The binder covers a face of a bacterial GNAT acetyltransferase domain made up of a largely nonpolar stretch of helix and the loops and strands beside it, with charged side chains around the rim. The starting design, an 84-residue minibinder, meets it mainly through helices 2, 3 and 5. All structures and binding outcomes here come from computation, not measurement.

Target sequence: MDKRYEVRAAVRDEWEDAMALAWRSFKKFVAPDYSDMGVKEFSNFISDNGIYKMFLIGEYKLWVAVLDGEIVGMISIRAKRHISLLFVDDKHQRMGIGRDLINTATDYMKQNGETFATVNASPYGINFYHALGFKDTRSEYVDSGMRVTPMRLDFKK

Starting binder: SLEEIIEKFGDIDDYFRLVLFLIVMLSDDLSDEELIRLVSKVRSLRGNEPALMAILRFLDEYARDNGIEEEIERRYRWYFPPVR

Folding the sequences together gives this model.
């Protein structure tokens, strides 16, 4: 397959651009389903200096999809197997970027001995995760103004 | 108490990651490079449970003595969500 983008681990100076992509995509696709409190909670999370430091020491992993020198997608994980953020630029949807980002993160988890991945899916993202084989672990609930559906993907060989 | 910390956070692998988390939460006065070097030294102690437990006890007491325990616990739940 002749892909026009590259998925790779983010380097330190790409942190702010990756979080800017997350914010733009969140505001467009996810924020409409959240309360004002939920939007503020998300904003506080991506701007938290502690999470940047966790990224700096390798405990918050971040990958980027790069097309023509531009970050067009991002995925992060925390707590070894929990998908934290997943966003693809709105102009580059339906190119398989989201699937490649998920596969990159879950391959990393498998290489590090994890047997499953988890995510708290937004209403916007829930069908995407279902299509990749994630299963709900409970019904949707509201956490700090954010509507989330916890989901899990078991790795099996 | 240390027992309360242990009950809250689980097994030995959780202790190592908890130590790293607490170091980050308590690192406001460190440059990025100082933080990286400190974490590198702590990683060399992986598998040394007595050393990690001593560090954990110290960091917990430091957080308590400086009145930041509740903030740290709140942020812990951000980074280590409950298993569901």
């Amino acid at each position: 397959m002749d892909k026009r983008y590259e998925v790779r681990a983010a380097v330190r100076d790409e942190w702010e651009d990756a979080m800017a992509l997350a914010w733009r995509s969140f505001k467009k696709f996810v924020a409409p389903d959240y309360s004002d409190m939920g939007v503020k909670e998300f904003s506080n999370f991506i701007s938290d200096n502690g999470i940047y430091k966790m990224f700096l020491i390798g405990e918050y992993k971040l990958w980027v999809a790069v097309l023509d020198g531009e970050i067009v997608g991002m995925i992060s994980i925390r707590a070894k197997r929990h998908i934290s953020l997943l966003f693809v630029d709105d102009k580059h949807q339906r190119m398989g970027i989201g699937r490649d980002l998920i596969n990159t993160a879950t391959d990393y988890m498998k290489q590090n001995g994890e047997t499953f991945a988890t995510v708290n899916a937004s209403p916007y993202g829930i069908n995407f995760y279902h299509a990749l084989g994630f299963k709900d672990t409970r019904s949707e609930y509201v956490d700090s103004g954010m509507r989330v559906t916890p989901m899990r993907l078991d790795f099996k060989k | 108490s240390l027992e309360e910390i242990i009950e809250k956070f689980g097994d030995i692998d959780d202790y190592f990651r908890l130590v790293l988390f607490l170091i980050v939460m308590l690192s406001d006065d460190l440059s990025d490079e100082e933080l990286i070097r400190l974490v590198s030294k702590v990683r060399s102690l992986r598998g040394n449970e007595p050393a990690l437990m001593a560090i954990l006890r110290f960091l917990d007491e430091y957080a308590r003595d400086n009145g930041i325990e509740e903030e740290i616990e709140r942020r812990y739940r951000w980074y280590f969500p409950p298993v569901r």

Each step makes several changes to the binder and is compared with the incumbent, the best design up to that point.

## Step 1

Asp32→Leu + Glu33→Tyr + Tyr79→Met is predicted to be deleterious. On helix 3, Asp32 hydrogen-bonds to target Tyr52 and Glu33 forms a salt bridge with target Arg12; neither replacement keeps its link. On helix 5, Met79 still lies against target Ile51 and Met54 but lacks the tyrosine's hydrogen bonds. The lost polar pairings probably outweigh any added packing.

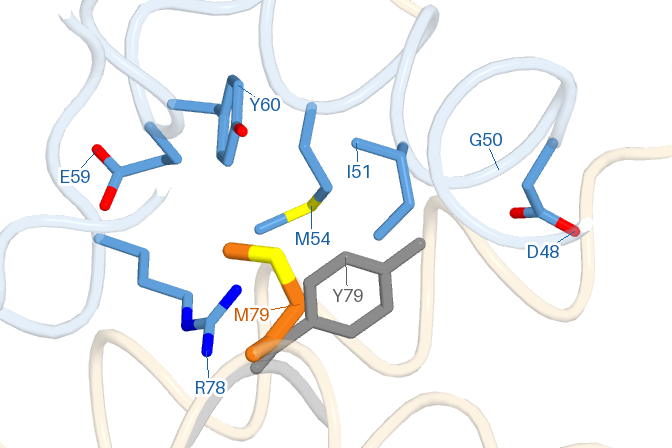
Tyr79→Met near target Ile51, Met54 and Tyr60, with the old side chain gray, the new one orange and target residues blue. Here and below, any dashes link polar atoms that lie close in one sampled model; the text follows the consensus of the predictions, so the two can differ.

## Step 2

Glu33→Phe + Pro81→Asn gives a predicted loss. Phe33 finds no lasting partner to replace target Arg12. In the loop after helix 5, Pro81 rests on target His82, whereas Asn81 only grazes target Arg78. Either lost contact could be responsible.

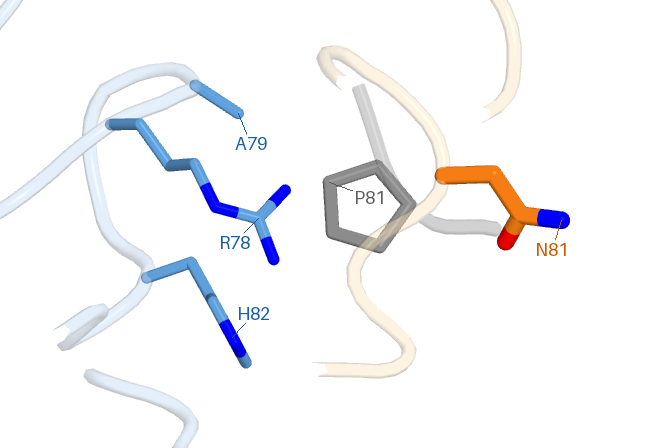
Pro81→Asn beside target Arg78, Ala79 and His82.

## Step 3

With Phe21→Leu + Leu35→Ala + Arg43→Trp, the binder is predicted to bind much more weakly, and it shifts on the target. Leu21 loses the phenylalanine's light touch on target Met54, and Ala35 reaches target Lys53 but no longer Ile57. Tryptophan replaces neither Arg43's salt bridge to target Glu59 nor its hydrogen bond to the Ile57 backbone, so helix 3 appears to lose two anchors.

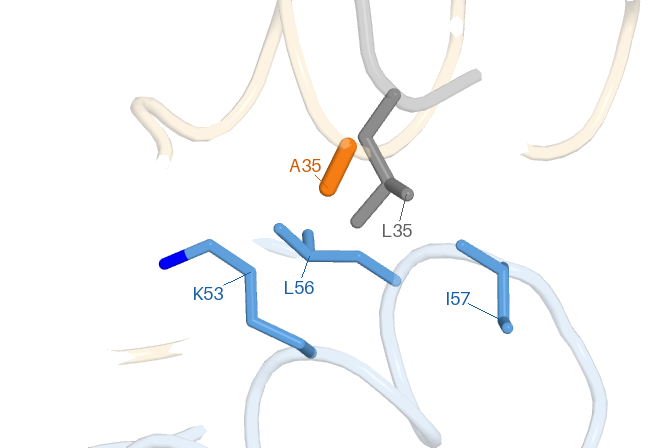
Leu35→Ala facing target Lys53, Leu56 and Ile57.

## Step 4

Ile36→Val + Arg75→Asn + Pro81→Gln produces a predicted loss. Val36 keeps the contact with target Leu56, but neutral Asn75 drops the salt bridge to target Asp48. Gln81 trades packing on target His82 for a backbone hydrogen bond to target Arg78, while binder Trp78 loses part of its hold. Helix 5 seems less securely seated.

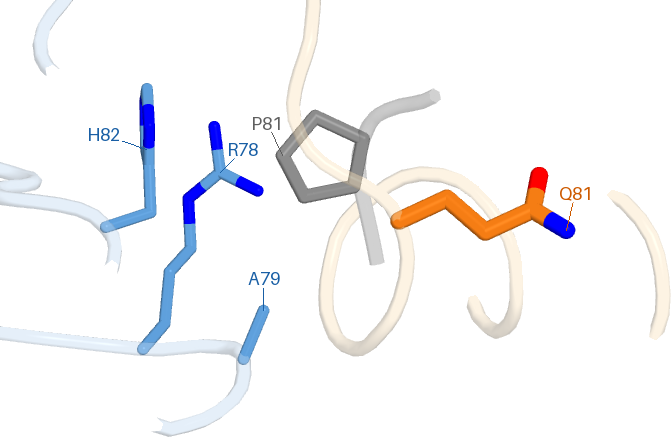
Pro81→Gln near target Arg78, Ala79 and His82.

## Step 5

Trp78→Ala + Phe80→Tyr is predicted to be beneficial and becomes the incumbent. Trp78 spreads over target Glu41, Asn44, Phe45 and Asp48, all of which alanine gives up. However, Tyr80 now packs against target Ala79, and binder Phe21 against target Met54. Binder Tyr79 moves its hydrogen bonding from target Asp48 and Ile51 to the Glu59 backbone and meets target Tyr60. Removing the bulky indole may let its neighbors settle better, though the two changes cannot be separated.

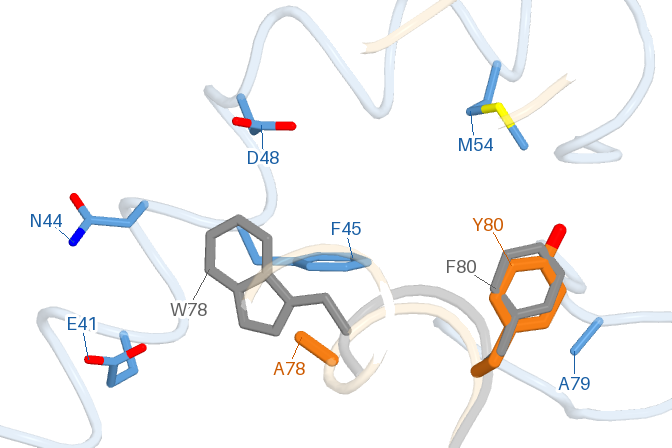
Trp78→Ala + Phe80→Tyr with target Glu41, Asn44, Phe45, Asp48 and Ala79.

## Step 6

Gly10→Lys + Pro82→Asp brings a predicted gain, and both changes are carried forward. Neither loop position holds a steady contact with the target before or after, and binder Arg17 loses its salt bridge to target Glu59. The contacts do not explain this result.

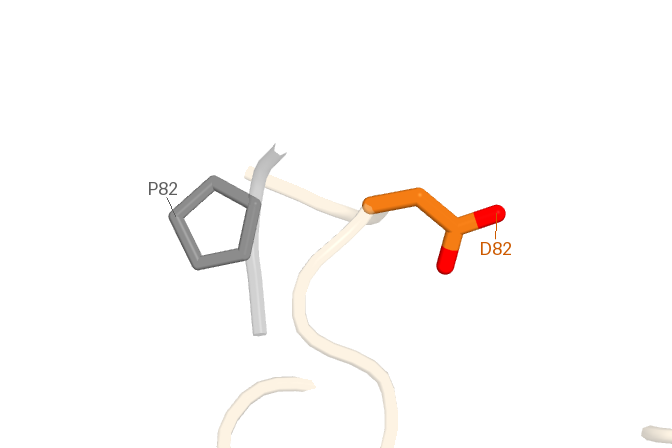
Pro82→Asp, with no target residue close enough to be drawn.

## Step 7

Phe21→Pro + Glu33→Phe leads to a large predicted loss. The ring against target Met54 disappears, as does the salt bridge to target Arg12, and binder Tyr79 loses several partners. Proline lacks a backbone NH and may also distort helix 2.

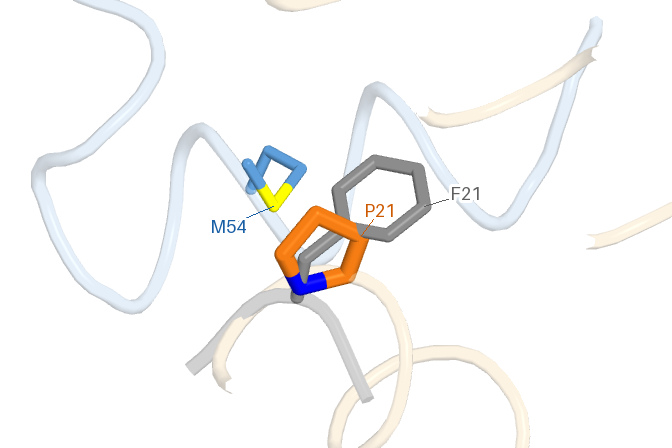
Phe21→Pro opposite target Met54.

## Step 8

Val24→Leu + Asp32→Phe + Arg75→His is predicted to be strongly deleterious, with no reliable bound arrangement to inspect. In the incumbent, Val24 on helix 2 fits among target Gly50, Lys53, Met54 and Ile57, where leucine may be too large. The other changes remove the carboxylate that serves target Tyr52 and the firm positive charge facing target Asp48.

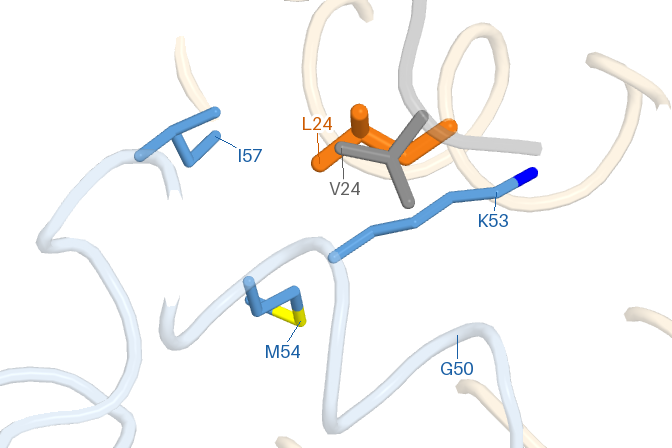
Val24→Leu at the site formed by target Gly50, Lys53, Met54 and Ile57.

## Step 9

With Phe16→Leu + Glu61→Arg + Tyr79→Phe, the binder is predicted to bind more tightly, making this the new incumbent. Positions 16 and 61 have no steady target partner in either form. Phe79 keeps the packing on target Ile51, Met54, Tyr60 and Arg78 but loses the hydroxyl's bond to the Glu59 backbone. Binder Tyr80 now hydrogen-bonds to target Glu59 instead. A plain ring may suit this largely nonpolar pocket, although the other changes could contribute.

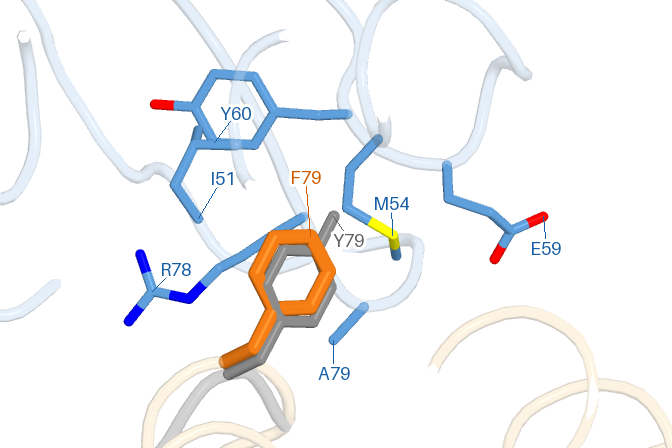
Tyr79→Phe among target Ile51, Met54, Glu59, Tyr60 and Arg78.

## Step 10

Met25→Gln + Val39→Arg results in a large predicted loss. Met25 covers target Gly50, whose lack of a side chain leaves room for close packing; polar Gln25 does not stay there. Arg39 keeps the contact with target Ile57 and adds a hydrogen bond to the Leu56 backbone. That apparently cannot compensate, as binder Val24, Arg75 and Pro81 also lose contacts.

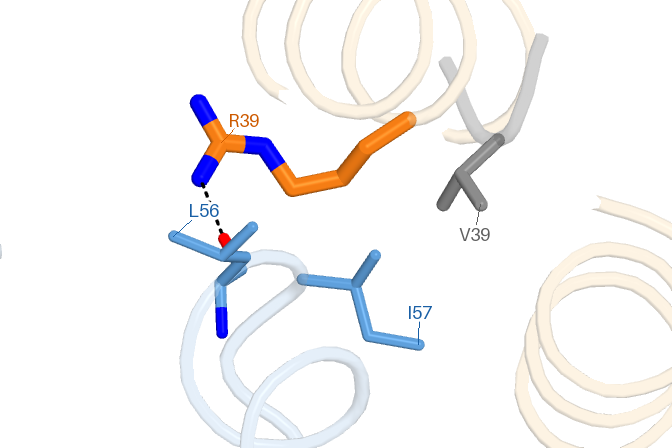
Val39→Arg beside target Leu56 and Ile57.

## Step 11

For Met25→Tyr + Ser27→Pro + Val39→Leu, the prediction is much weaker binding, and the binder's placement is too uncertain to read contacts. Ser27, in the loop after helix 2, hydrogen-bonds to target Lys53 through both backbone and side chain, a pattern proline is unlikely to reproduce. The bulkier residues at 25 and 39 may also crowd target Gly50 and Ile57.

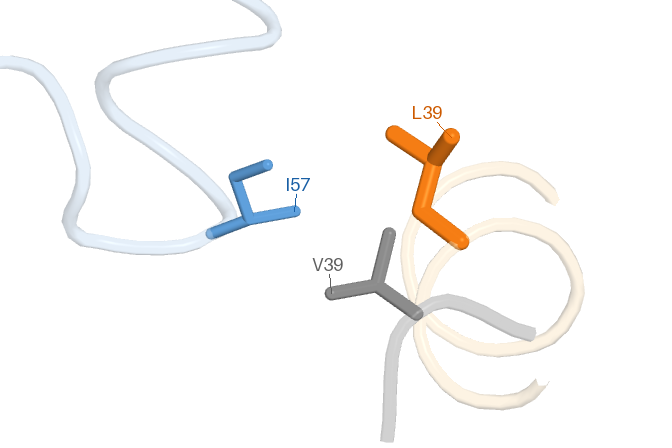
Val39→Leu next to target Ile57.

## Step 12

Leu35→Val + Tyr80→Phe + Asp82→Thr is predicted to be deleterious. Like alanine earlier, Val35 touches target Lys53 but falls short of Ile57, suggesting that length matters here. Phe80 stays on target Ala79 but has no hydroxyl for Glu59, and Thr82 loses a faint contact with target Arg81.

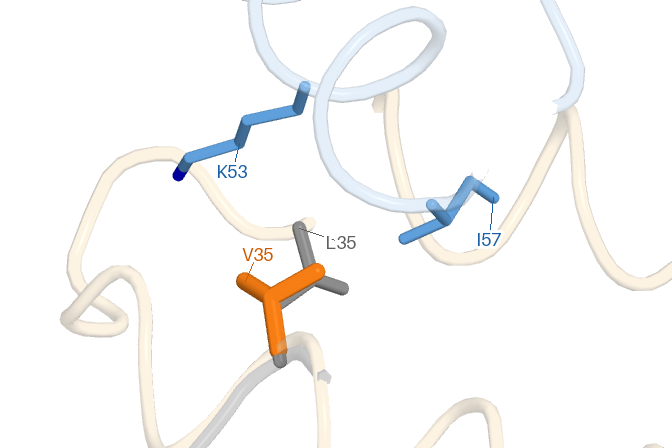
Leu35→Val facing target Lys53 and Ile57.

## Step 13

Phe79→Thr + Tyr80→Arg causes a large predicted loss and displaces the binder. Thr79 retains the backbone hydrogen bond to target Arg78 but leaves the aromatic pocket unfilled. Arg80 gives up target Glu59 and Ala79 and brings its positive charge near target Arg78. Lost packing and repulsion probably compound each other.

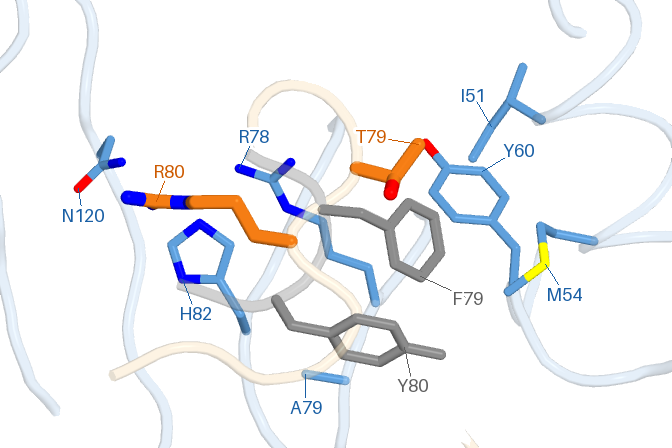
Phe79→Thr + Tyr80→Arg with target Ile51, Met54, Tyr60, Arg78 and Ala79.

## Step 14

Met25→Asn + Ser27→Glu + Asp32→Phe is predicted to be strongly deleterious. Glu27 gains a salt bridge to target Lys53, but Asn25 only brushes target Gly50. Phe32 lies against target Arg12 and Leu56 without bonding to Tyr52, and binder Glu33 loses its bridge to Arg12. The ring may disrupt this polar edge.

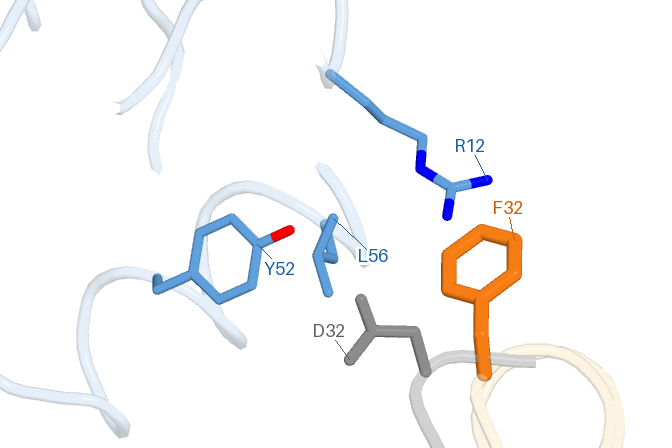
Asp32→Phe near target Arg12, Tyr52 and Leu56.

## Step 15

Arg75→His + Phe79→Tyr yields a predicted loss. His75 offers target Asp48 a hydrogen bond in place of a salt bridge. Tyr79 regains the target Glu59 backbone while binder Tyr80 loses its bond to that residue, reversing the exchange in step 9. The two hydroxyls may be hard to satisfy together.

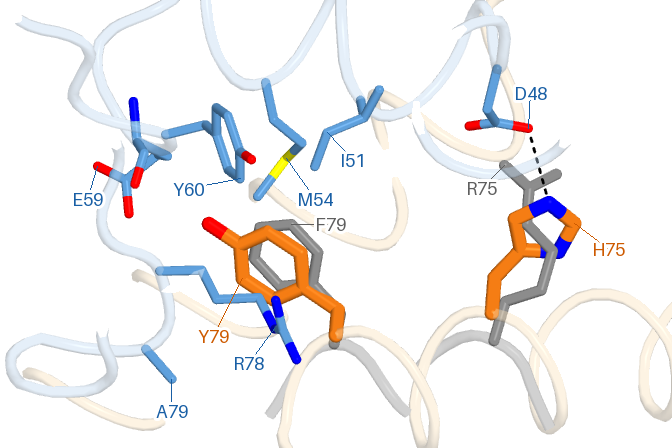
Arg75→His + Phe79→Tyr with target Asp48, Ile51, Met54, Glu59 and Tyr60.

## The final design

The best design is the incumbent from step 9, carrying Gly10→Lys + Phe16→Leu + Glu61→Arg + Trp78→Ala + Tyr79→Phe + Phe80→Tyr + Pro82→Asp. It is predicted to bind much more tightly than the start, with a confidently modelled interface.

Final binder: SLEEIIEKFKDIDDYLRLVLFLIVMLSDDLSDEELIRLVSKVRSLRGNEPALMAILRFLDRYARDNGIEEEIERRYRAFYPDVR

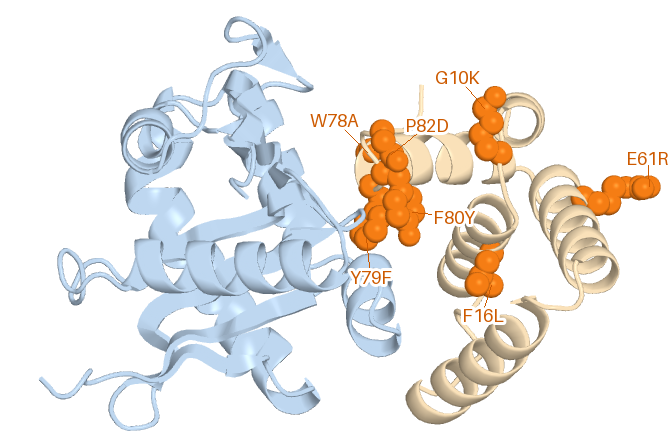
The final complex, with the target pale blue, the binder pale orange and side chains that differ from the start as orange spheres.

## What the target wants

No change was tested alone, so preferences at single positions are inferences. The predictions favor closely fitted nonpolar side chains over the target helix from Gly50 to Ile57: binder Phe21, compact Val24 and Val39, and the longer Met25 and Leu35. At the end of helix 5, they favor a small residue at binder position 78, phenylalanine at 79 against target Ile51, Met54 and Tyr60, tyrosine at 80 for target Glu59, and proline at 81 against target His82.

Around the rim, they favor keeping binder Ser27, Asp32, Glu33, Arg43 and Arg75, paired with target Lys53, Tyr52, Arg12, Glu59 and Asp48 respectively. They weigh against replacing those polar partners with hydrophobic residues, enlarging Val24 or Val39, shortening Leu35, making position 25 polar, introducing proline at 21 or 27, and placing a positive charge at 80 beside target Arg78.